# Redesigning a helical minibinder against the Xre regulator of Oceanobacillus

The surface covered by the binder was a mostly helical stretch of the HTH-type transcriptional regulator Xre from Oceanobacillus, rich in aromatic and aliphatic side chains and dotted with glutamates. The starting design, a 63-residue minibinder with three helices, also reached a polar patch nearer the target's N-terminus.

Target sequence: MLNQRLAALRNEKKNTQQEISIIIGVTRPAYTAYEKGTRTPDYNLVVKLADYFEVSVDYLLGRTDNRNLENEFNPISEISRLIKEYRVECSRFHEIDRWEAMGSDEMKELEKYFTYITDMAMKKQKYNK

Starting binder: SNAVFEVVRIIRARVTSERQAVRLLREGLDIIRRDAPPEEARGLKRLVLMATMTRLVKLRRAQ

Predicted starting complex, target first:
Amino acid sequence: MLNQRLAALRNEKKNTQQEISIIIGVTRPAYTAYEKGTRTPDYNLVVKLADYFEVSVDYLLGRTDNRNLENEFNPISEISRLIKEYRVECSRFHEIDRWEAMGSDEMKELEKYFTYITDMAMKKQKYNK
Amino acid sequence: SNAVFEVVRIIRARVTSERQAVRLLREGLDIIRRDAPPEEARGLKRLVLMATMTRLVKLRRAQ
Repeated sequence: MLNQRLAALRNEKKNTQQEISIIIGVTRPAYTAYEKGTRTPDYNLVVKLADYFEVSVDYLLGRTDNRNLENEFNPISEISRLIKEYRVECSRFHEIDRWEAMGSDEMKELEKYFTYITDMAMKKQKYNK
Repeated sequence: SNAVFEVVRIIRARVTSERQAVRLLREGLDIIRRDAPPEEARGLKRLVLMATMTRLVKLRRAQ
């Protein structure tokens, strides 16, 4: 049941097995084994999968057909906590109001920036390895 | 070695909720703490945070 629901949920989101393995911190072969049912993920991995796919643990385990998430979530509060925990030096980068003030033109320029930086960084890593 | 940039790509392209975005921010920060050279860590943390913030804005505007 768990393995079949994982495969269905991954296909619904159009993720690759490699992407899910990165998200939950395992190798791709290990994730593939979870979808095939030849290995069972531990409790911590089941929780990470449920969180990513936005379904209940009970749904993944086959105890219900109901996908509901139950708890309220405050993303800004969680980001602030992560900034402290990981010592992110970000000045005001976490202030959502500043990002929300940006218009579509500014957002398009940022998206171009991300594409450029990630493409260049991946090329450098390929040559340096 | 490309795991942080894969997390950024997933945040930008695949994430459909604020909960997912914040979970991936944590995963990206974990990877950086574990694997990144010290001289790159500051910039990589900012990159993952910026990707997360940009995605949150896009998700809120789609609502």

All structures and binding effects here were computed estimates, and only experiments could confirm them. Each step was compared with the parent, meaning the best design up to that point. Residues belong to the binder unless identified as the target's.

## 1. p.Ser1Glu + p.Phe5Ile + p.Arg19Tyr

These changes were predicted to be harmful, and the starting design remained the parent. In helix 2, Arg19 had donated a hydrogen bond to the backbone of target Asn71. Tyrosine lost that bond, kept target Phe73 and leaned against target Asp51 and Glu54, perhaps a poor trade given their negative charge. In helix 1, Ile5 kept target Ala121 and added Thr118, while Glu1 lost serine's faint contact with target Gln125.

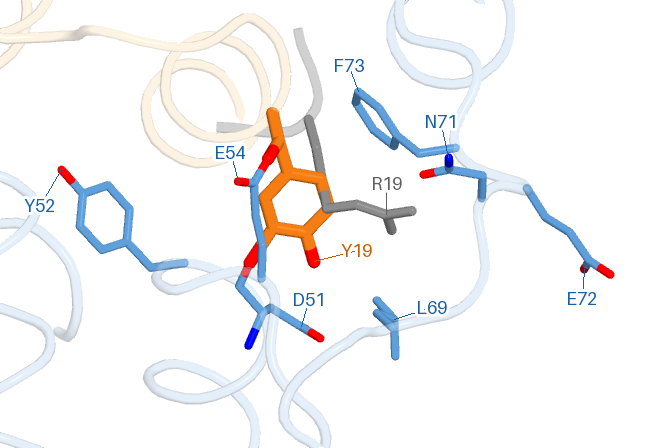
p.Arg19Tyr near target Asp51, Glu54, Asn71 and Phe73, with the old side chain gray, the new one orange and target residues blue. Throughout, dashed lines are the polar contacts of just the one model drawn; the text goes by what most predictions agree on, which may be fewer bonds.

## 2. p.Phe5Tyr + p.Glu6Arg + p.Glu27Lys

This set was predicted to be harmless but brought no gain, so the parent stayed. Tyr5 lay against target Thr118 as well as Ala121. Arg6 lost glutamate's contact with target Ile22, and Lys27 gave up both target Ile23 and a salt bridge to target Lys48. Either these N-terminal contacts mattered little or the tyrosine offset their loss.

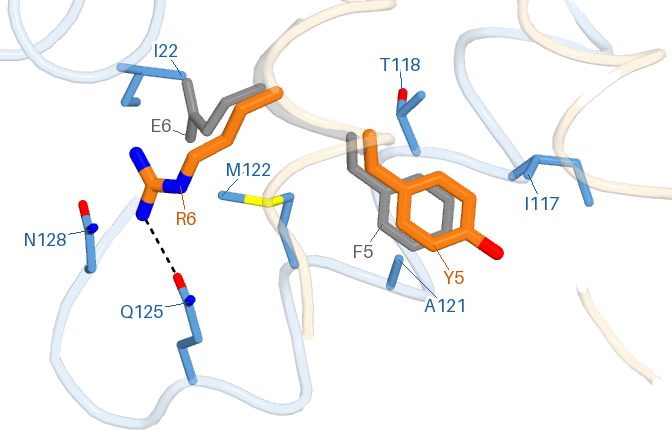
p.Phe5Tyr and p.Glu6Arg with target Ile22, Thr118 and Ala121.

## 3. p.Arg26Lys + p.Glu27Ile

The pair was computed to be about neutral and was not kept. Arg26 had formed a salt bridge with target Glu85 and a hydrogen bond with target Tyr86, but sat near the like-charged target Arg81. Lysine retained only the contact with target Leu82, so relief from repulsion may have balanced the lost bonds. Ile27 still met target Ile23, and the bridge to target Lys48 again appeared dispensable.

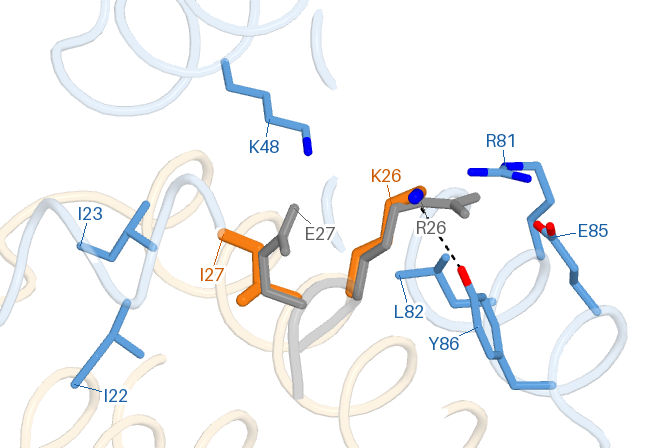
p.Arg26Lys and p.Glu27Ile with target Ile23, Lys48, Leu82, Glu85 and Tyr86.

## 4. p.Asp30Tyr + p.Lys58Ser

Both changes together were predicted to be harmless, leaving the parent in place. Tyr30 rested on target Tyr86 without aspartate's hydrogen bond, and Arg26 lost its polar links. In helix 3, the short Ser58 reached neither target Met107 nor lysine's salt-bridge partner, target Glu111. Such polar bonds probably contributed little, since water competes for exposed groups.

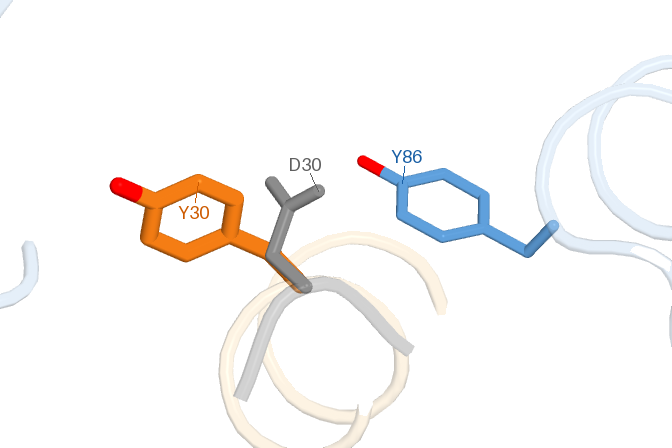
p.Asp30Tyr beside target Tyr86.

## 5. p.Arg46Glu + p.Thr54Trp

This combination was predicted to be helpful and became the parent. Thr54, in helix 3, had touched only target Met107. Tryptophan spread across target Trp99, Met107, Leu110, Glu111 and Phe114 and hydrogen-bonded to the Met107 backbone. Val8 also came against target Phe114 and Thr118, while Lys58 lost its salt bridge.

Glu46 gave up arginine's hydrogen bond to the backbone of target Glu89 and its contact with target Phe93. The indole filling a largely hydrophobic site was therefore the likelier source of the gain, although it was not tested alone.

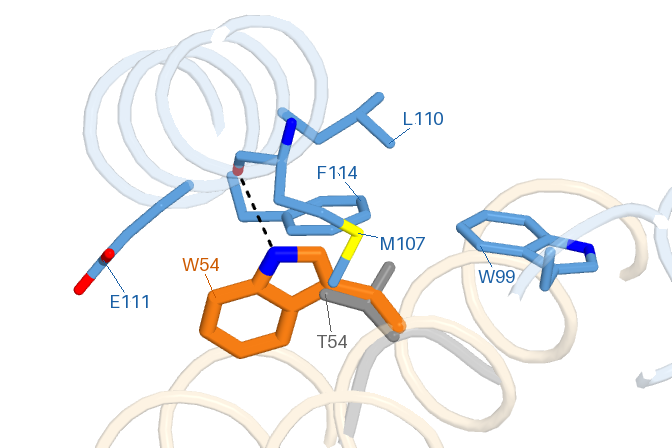
p.Thr54Trp among target Trp99, Met107, Leu110, Glu111 and Phe114.

## 6. p.Arg26Pro + p.Lys45Glu + p.Arg60Asn

The trio was computed to be unfavorable and was dropped. Pro26 still touched target Leu82 and Tyr86, but lost arginine's polar bonds and put a residue with no backbone NH inside helix 2. Glu45 lost lysine's hydrogen bond to the backbone of target Tyr86, and Asn60 lost the salt bridge to target Glu100. Helix strain and reduced positive charge against an acidic surface were both plausible costs.

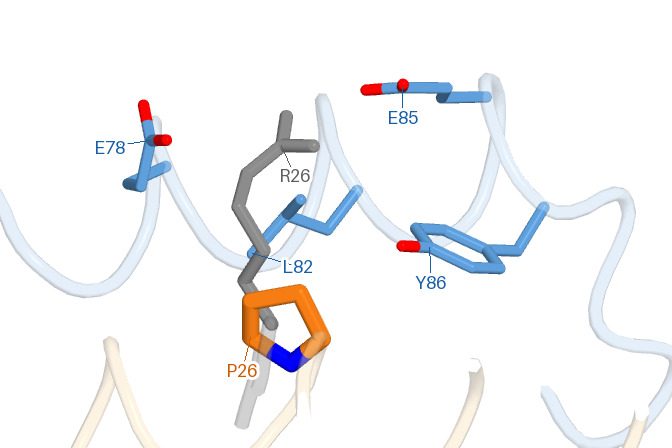
p.Arg26Pro near target Leu82, Glu85 and Tyr86.

## 7. p.Gln20Ser + p.Met50Ile + p.Trp54Phe

These changes were predicted to be harmful and were discarded. Phe54 covered much of tryptophan's site but missed target Trp99 and, lacking a ring NH, could not bond to the backbone of target Met107. Ile50 kept target Trp99 and Phe114 and added Phe93, while Ser20 lost target Tyr52 and Glu54. The smaller ring was a reasonable suspect, though not the only one.

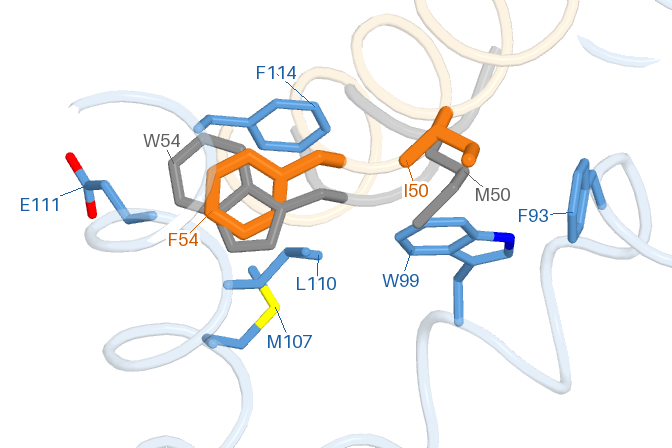
p.Trp54Phe and p.Met50Ile with target Phe93, Trp99, Met107 and Phe114.

## 8. p.Arg26Met + p.Met53Val + p.Lys58Ile

The parent stayed, as this set was computed to be unfavorable. Met53 had extended to target His94, Ile96 and Trp99, whereas the shorter valine met only Phe93 and Trp99. Ile58 kept target Met107, and Met26 kept only target Leu82. Since step 3 had tolerated similar losses at position 26, suspicion fell more on lost reach at 53, or on adding two β-branched residues to helix 3.

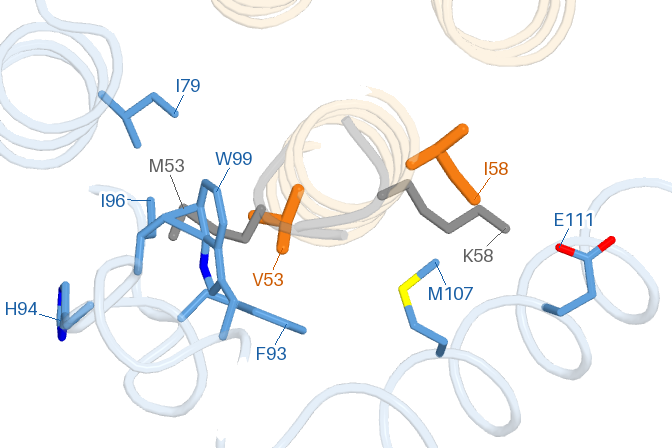
p.Met53Val and p.Lys58Ile with target His94, Ile96, Trp99 and Met107.

## 9. p.Val8Ser + p.Val22Gln + p.Val57Glu

This step was predicted to be severely harmful and was rejected. No reliable binding arrangement emerged, so only the old contacts could be read. Val8 had sat against target Phe114 and Thr118, Val22 against target Phe73, Pro75 and Ile79, and Val57 against target Trp99, Glu100 and Met107. Making all three polar probably weakened a hydrophobic contact on every helix, and Glu57 may also have repelled target Glu100.

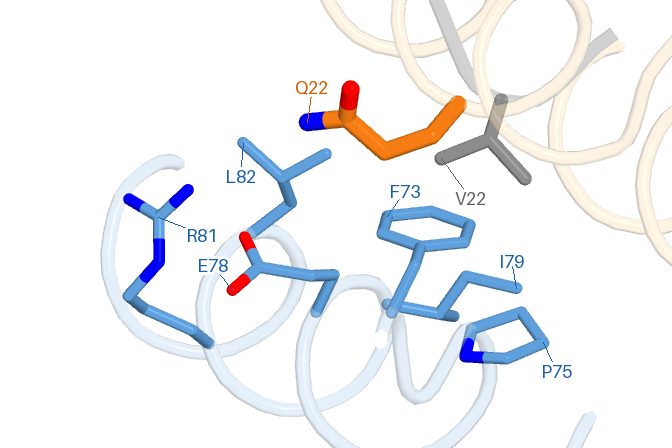
p.Val22Gln with target Phe73, Pro75 and Ile79.

## 10. p.Phe5Tyr + p.Arg9Glu + p.Glu46Gln

These changes were computed to be favorable, and all were carried into a new parent. Gln46 recovered the hydrogen bond to the backbone of target Glu89 and the contact with target Phe93. Its amide can donate a hydrogen bond, which a carboxylate cannot, and carries no charge to repel that glutamate.

Tyr5 added target Thr118 to Ile117 and Ala121. Glu9 lost arginine's salt bridge to target Glu19, while Arg12 gained one to target Glu111. Tyrosine had brought no net gain in step 2, making Gln46 an attractive but unproven explanation.

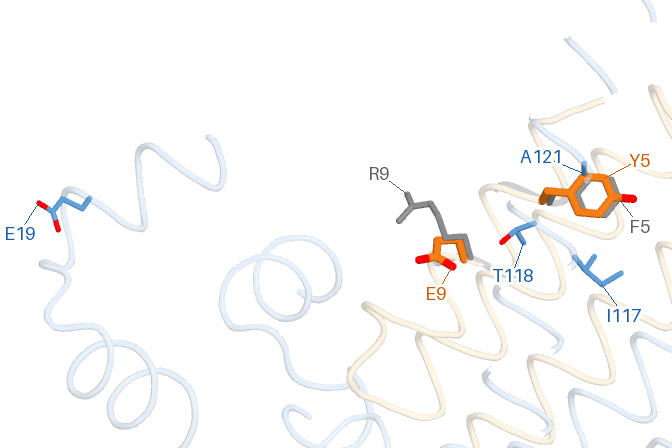
p.Phe5Tyr and p.Arg9Glu with target Glu19, Ile117, Thr118 and Ala121.

## 11. p.Val22Ile + p.Met53Leu + p.Trp54Tyr

The prediction for this set was harmful, so it was not kept. Ile22 had the same neighbors as valine. Leu53 held target His94 and Trp99 but lost Ile79 and Ile96, again suggesting that methionine's length mattered. Tyr54 retained tryptophan's packing partners but hydrogen-bonded to target Glu111 in place of the Met107 backbone.

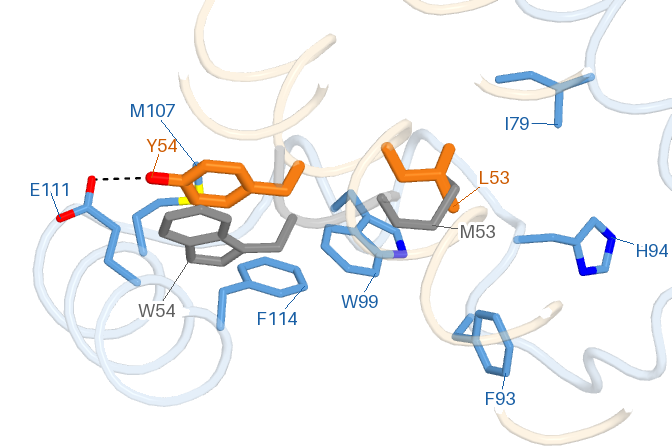
p.Trp54Tyr and p.Met53Leu with target Ile79, His94, Trp99, Met107 and Glu111.

## 12. p.Asn2Asp + p.Trp54Tyr

This pair was computed to be unfavorable, and the parent stood. Asp2 still touched target Gln125 but lost asparagine's hydrogen bond, and both Tyr5 and Val8 left target Thr118. Tyr54 again bonded to target Glu111. Together with steps 7 and 11, this suggested that the larger indole and its backbone bond suited the site better, though other changes were always present.

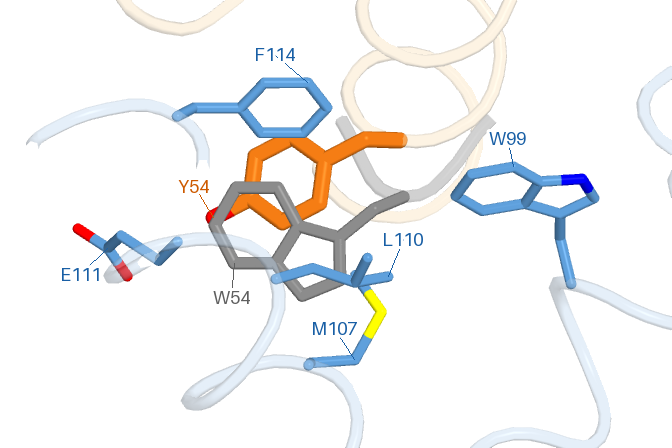
p.Trp54Tyr among target Trp99, Met107, Leu110, Glu111 and Phe114.

## 13. p.Glu6Leu + p.Arg33Ala + p.Leu47Val

Predicted to be harmful, these changes were set aside. In helix 3, Leu47 had lain against target Phe114, whereas valine met target Ile117 instead. Tyr5 lost target Thr118 and Ala121 and gained Met122, hinting that helix 1 had shifted. Ala33 still touched target Tyr86, and Leu6 found no lasting partner. Poorer coverage of the Phe114 ring may have contributed.

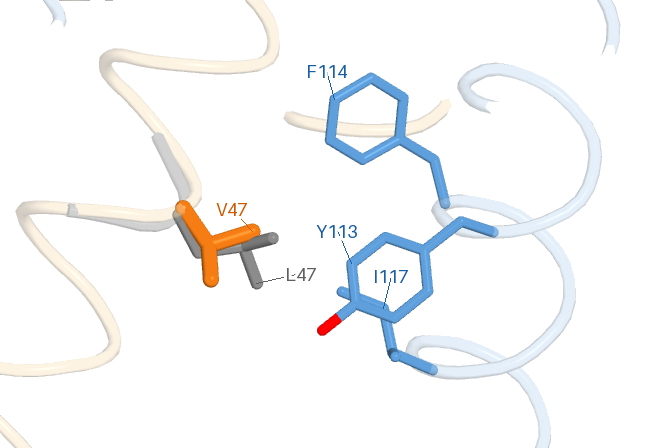
p.Leu47Val with target Tyr113, Phe114 and Ile117.

## 14. p.Arg19Ile + p.Gln46Lys + p.Arg61Glu

This combination was computed to be unfavorable and was dropped. Ile19 kept target Phe73 but exchanged target Leu69 for Glu54. Lys46 touched target Glu89 yet lost the backbone hydrogen bond and target Phe93, so positive charge alone did not reproduce glutamine's fit. Glu61 lost arginine's bonds to the backbone of target Glu100 and Met102, probably because carbonyl oxygens need a donor.

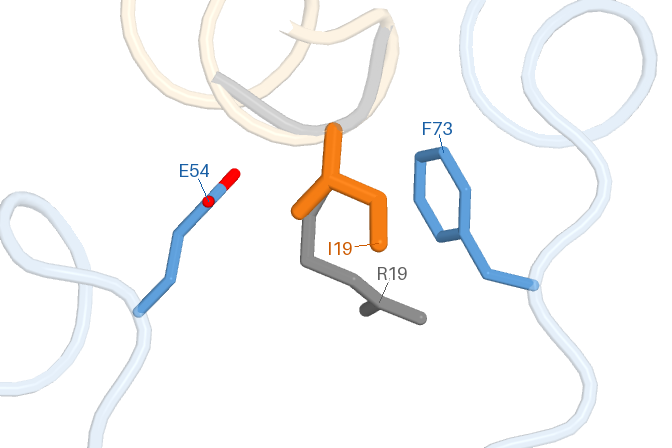
p.Arg19Ile near target Glu54 and Phe73, with the old binder laid onto the new pose.

## 15. p.Leu29Asn + p.Asp30Pro + p.Leu56Ala

The step was predicted to be very harmful, and the parent was retained. The model could not place this binder with confidence. Leu29 had covered target Tyr86 and Val88, Asp30 had hydrogen-bonded to Tyr86, and Leu56 had only grazed the target. Since tyrosine had been tolerated at 30, a proline kink in helix 2 or the loss of hydrophobic bulk seemed likelier causes than the missing bond.

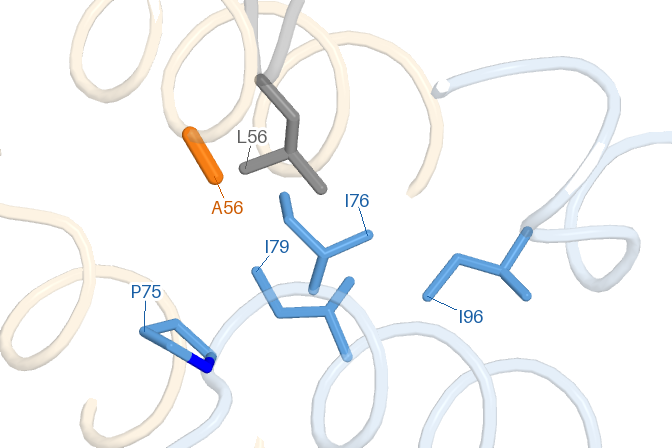
p.Leu56Ala near target Pro75, Ile76, Ile79 and Ile96.

## 16. p.Asp30His + p.Lys45Ser + p.Leu56Met

These changes were predicted to be harmless, without displacing the parent. His30 stayed against target Tyr86 and Ser45 against target Val88, but both lost their hydrogen bonds to Tyr86. Met56 settled more firmly on target Pro75, Ile79 and Ile96 than leucine had. Better hydrophobic contact may have offset modest polar losses.

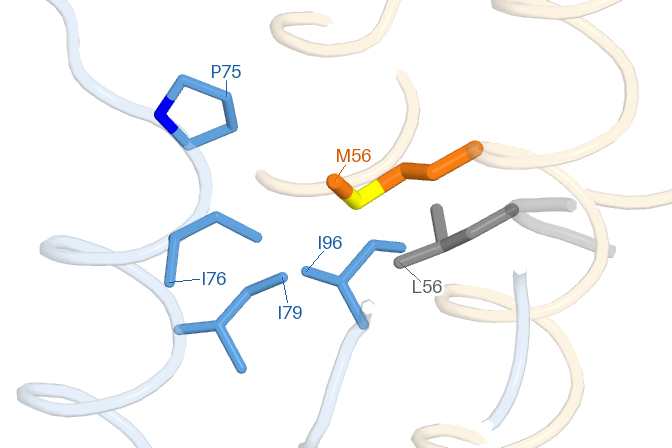
p.Leu56Met near target Pro75, Ile76, Ile79 and Ile96.

## 17. p.Val8Leu + p.Glu9Lys + p.Ser17Ala

The set was computed to be unfavorable and was not adopted. Despite its size, Leu8 lost valine's contact with target Thr118, and Tyr5 left target Thr118 and Ala121, so the bulkier residue may have displaced helix 1. Lys9 had no stable partner. Ala17, in the loop after that helix, gained a contact with target Asp51.

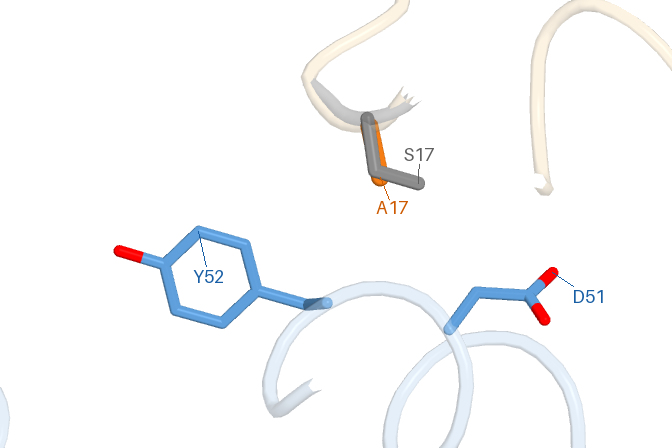
p.Ser17Ala near target Asp51 and Tyr52, with the old binder laid onto the new pose.

## The resulting design and what the target favored

The best design came from step 10 and differed from the start by p.Phe5Tyr + p.Arg9Glu + p.Arg46Gln + p.Thr54Trp. It was predicted to be far better than the start, with a confidently modelled interface.

Final binder: SNAVYEVVEIIRARVTSERQAVRLLREGLDIIRRDAPPEEARGLKQLVLMATMWRLVKLRRAQ

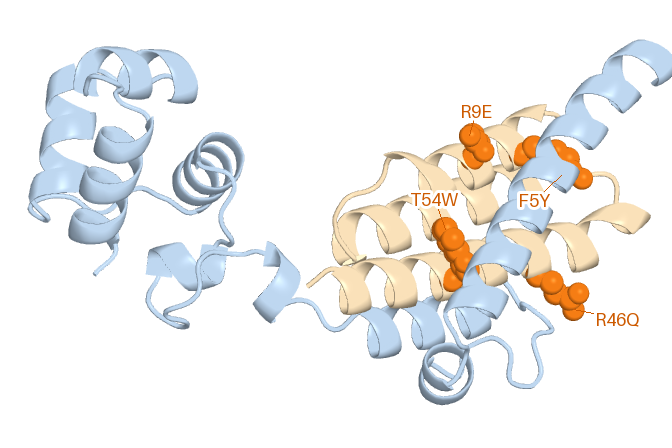
The whole final complex, with the target pale blue, the binder pale orange and side chains that differ from the start as orange spheres.

Although no change was tested alone, the predictions favored a hydrophobic center on helix 3: tryptophan at 54 between target Trp99, Met107 and Phe114, a long methionine at 53 reaching target Ile79 and Ile96, and nonpolar support from Leu47, Met50 and Val57. Around it, they favored Val22 and Leu29 on helix 2, and a compact Val8 with an aromatic residue at 5 near target Thr118.

At the edges, the predictions favored hydrogen-bond donors facing the target's backbone, such as Gln46 and Arg61. The salt bridges from 27 and 58 and the hydrogen bond from 30 appeared negotiable. The changes to avoid, judging by the unfavorable combinations, were smaller rings at 54, branched replacements for Met53, polar residues at the hydrophobic anchors and proline within helix 2.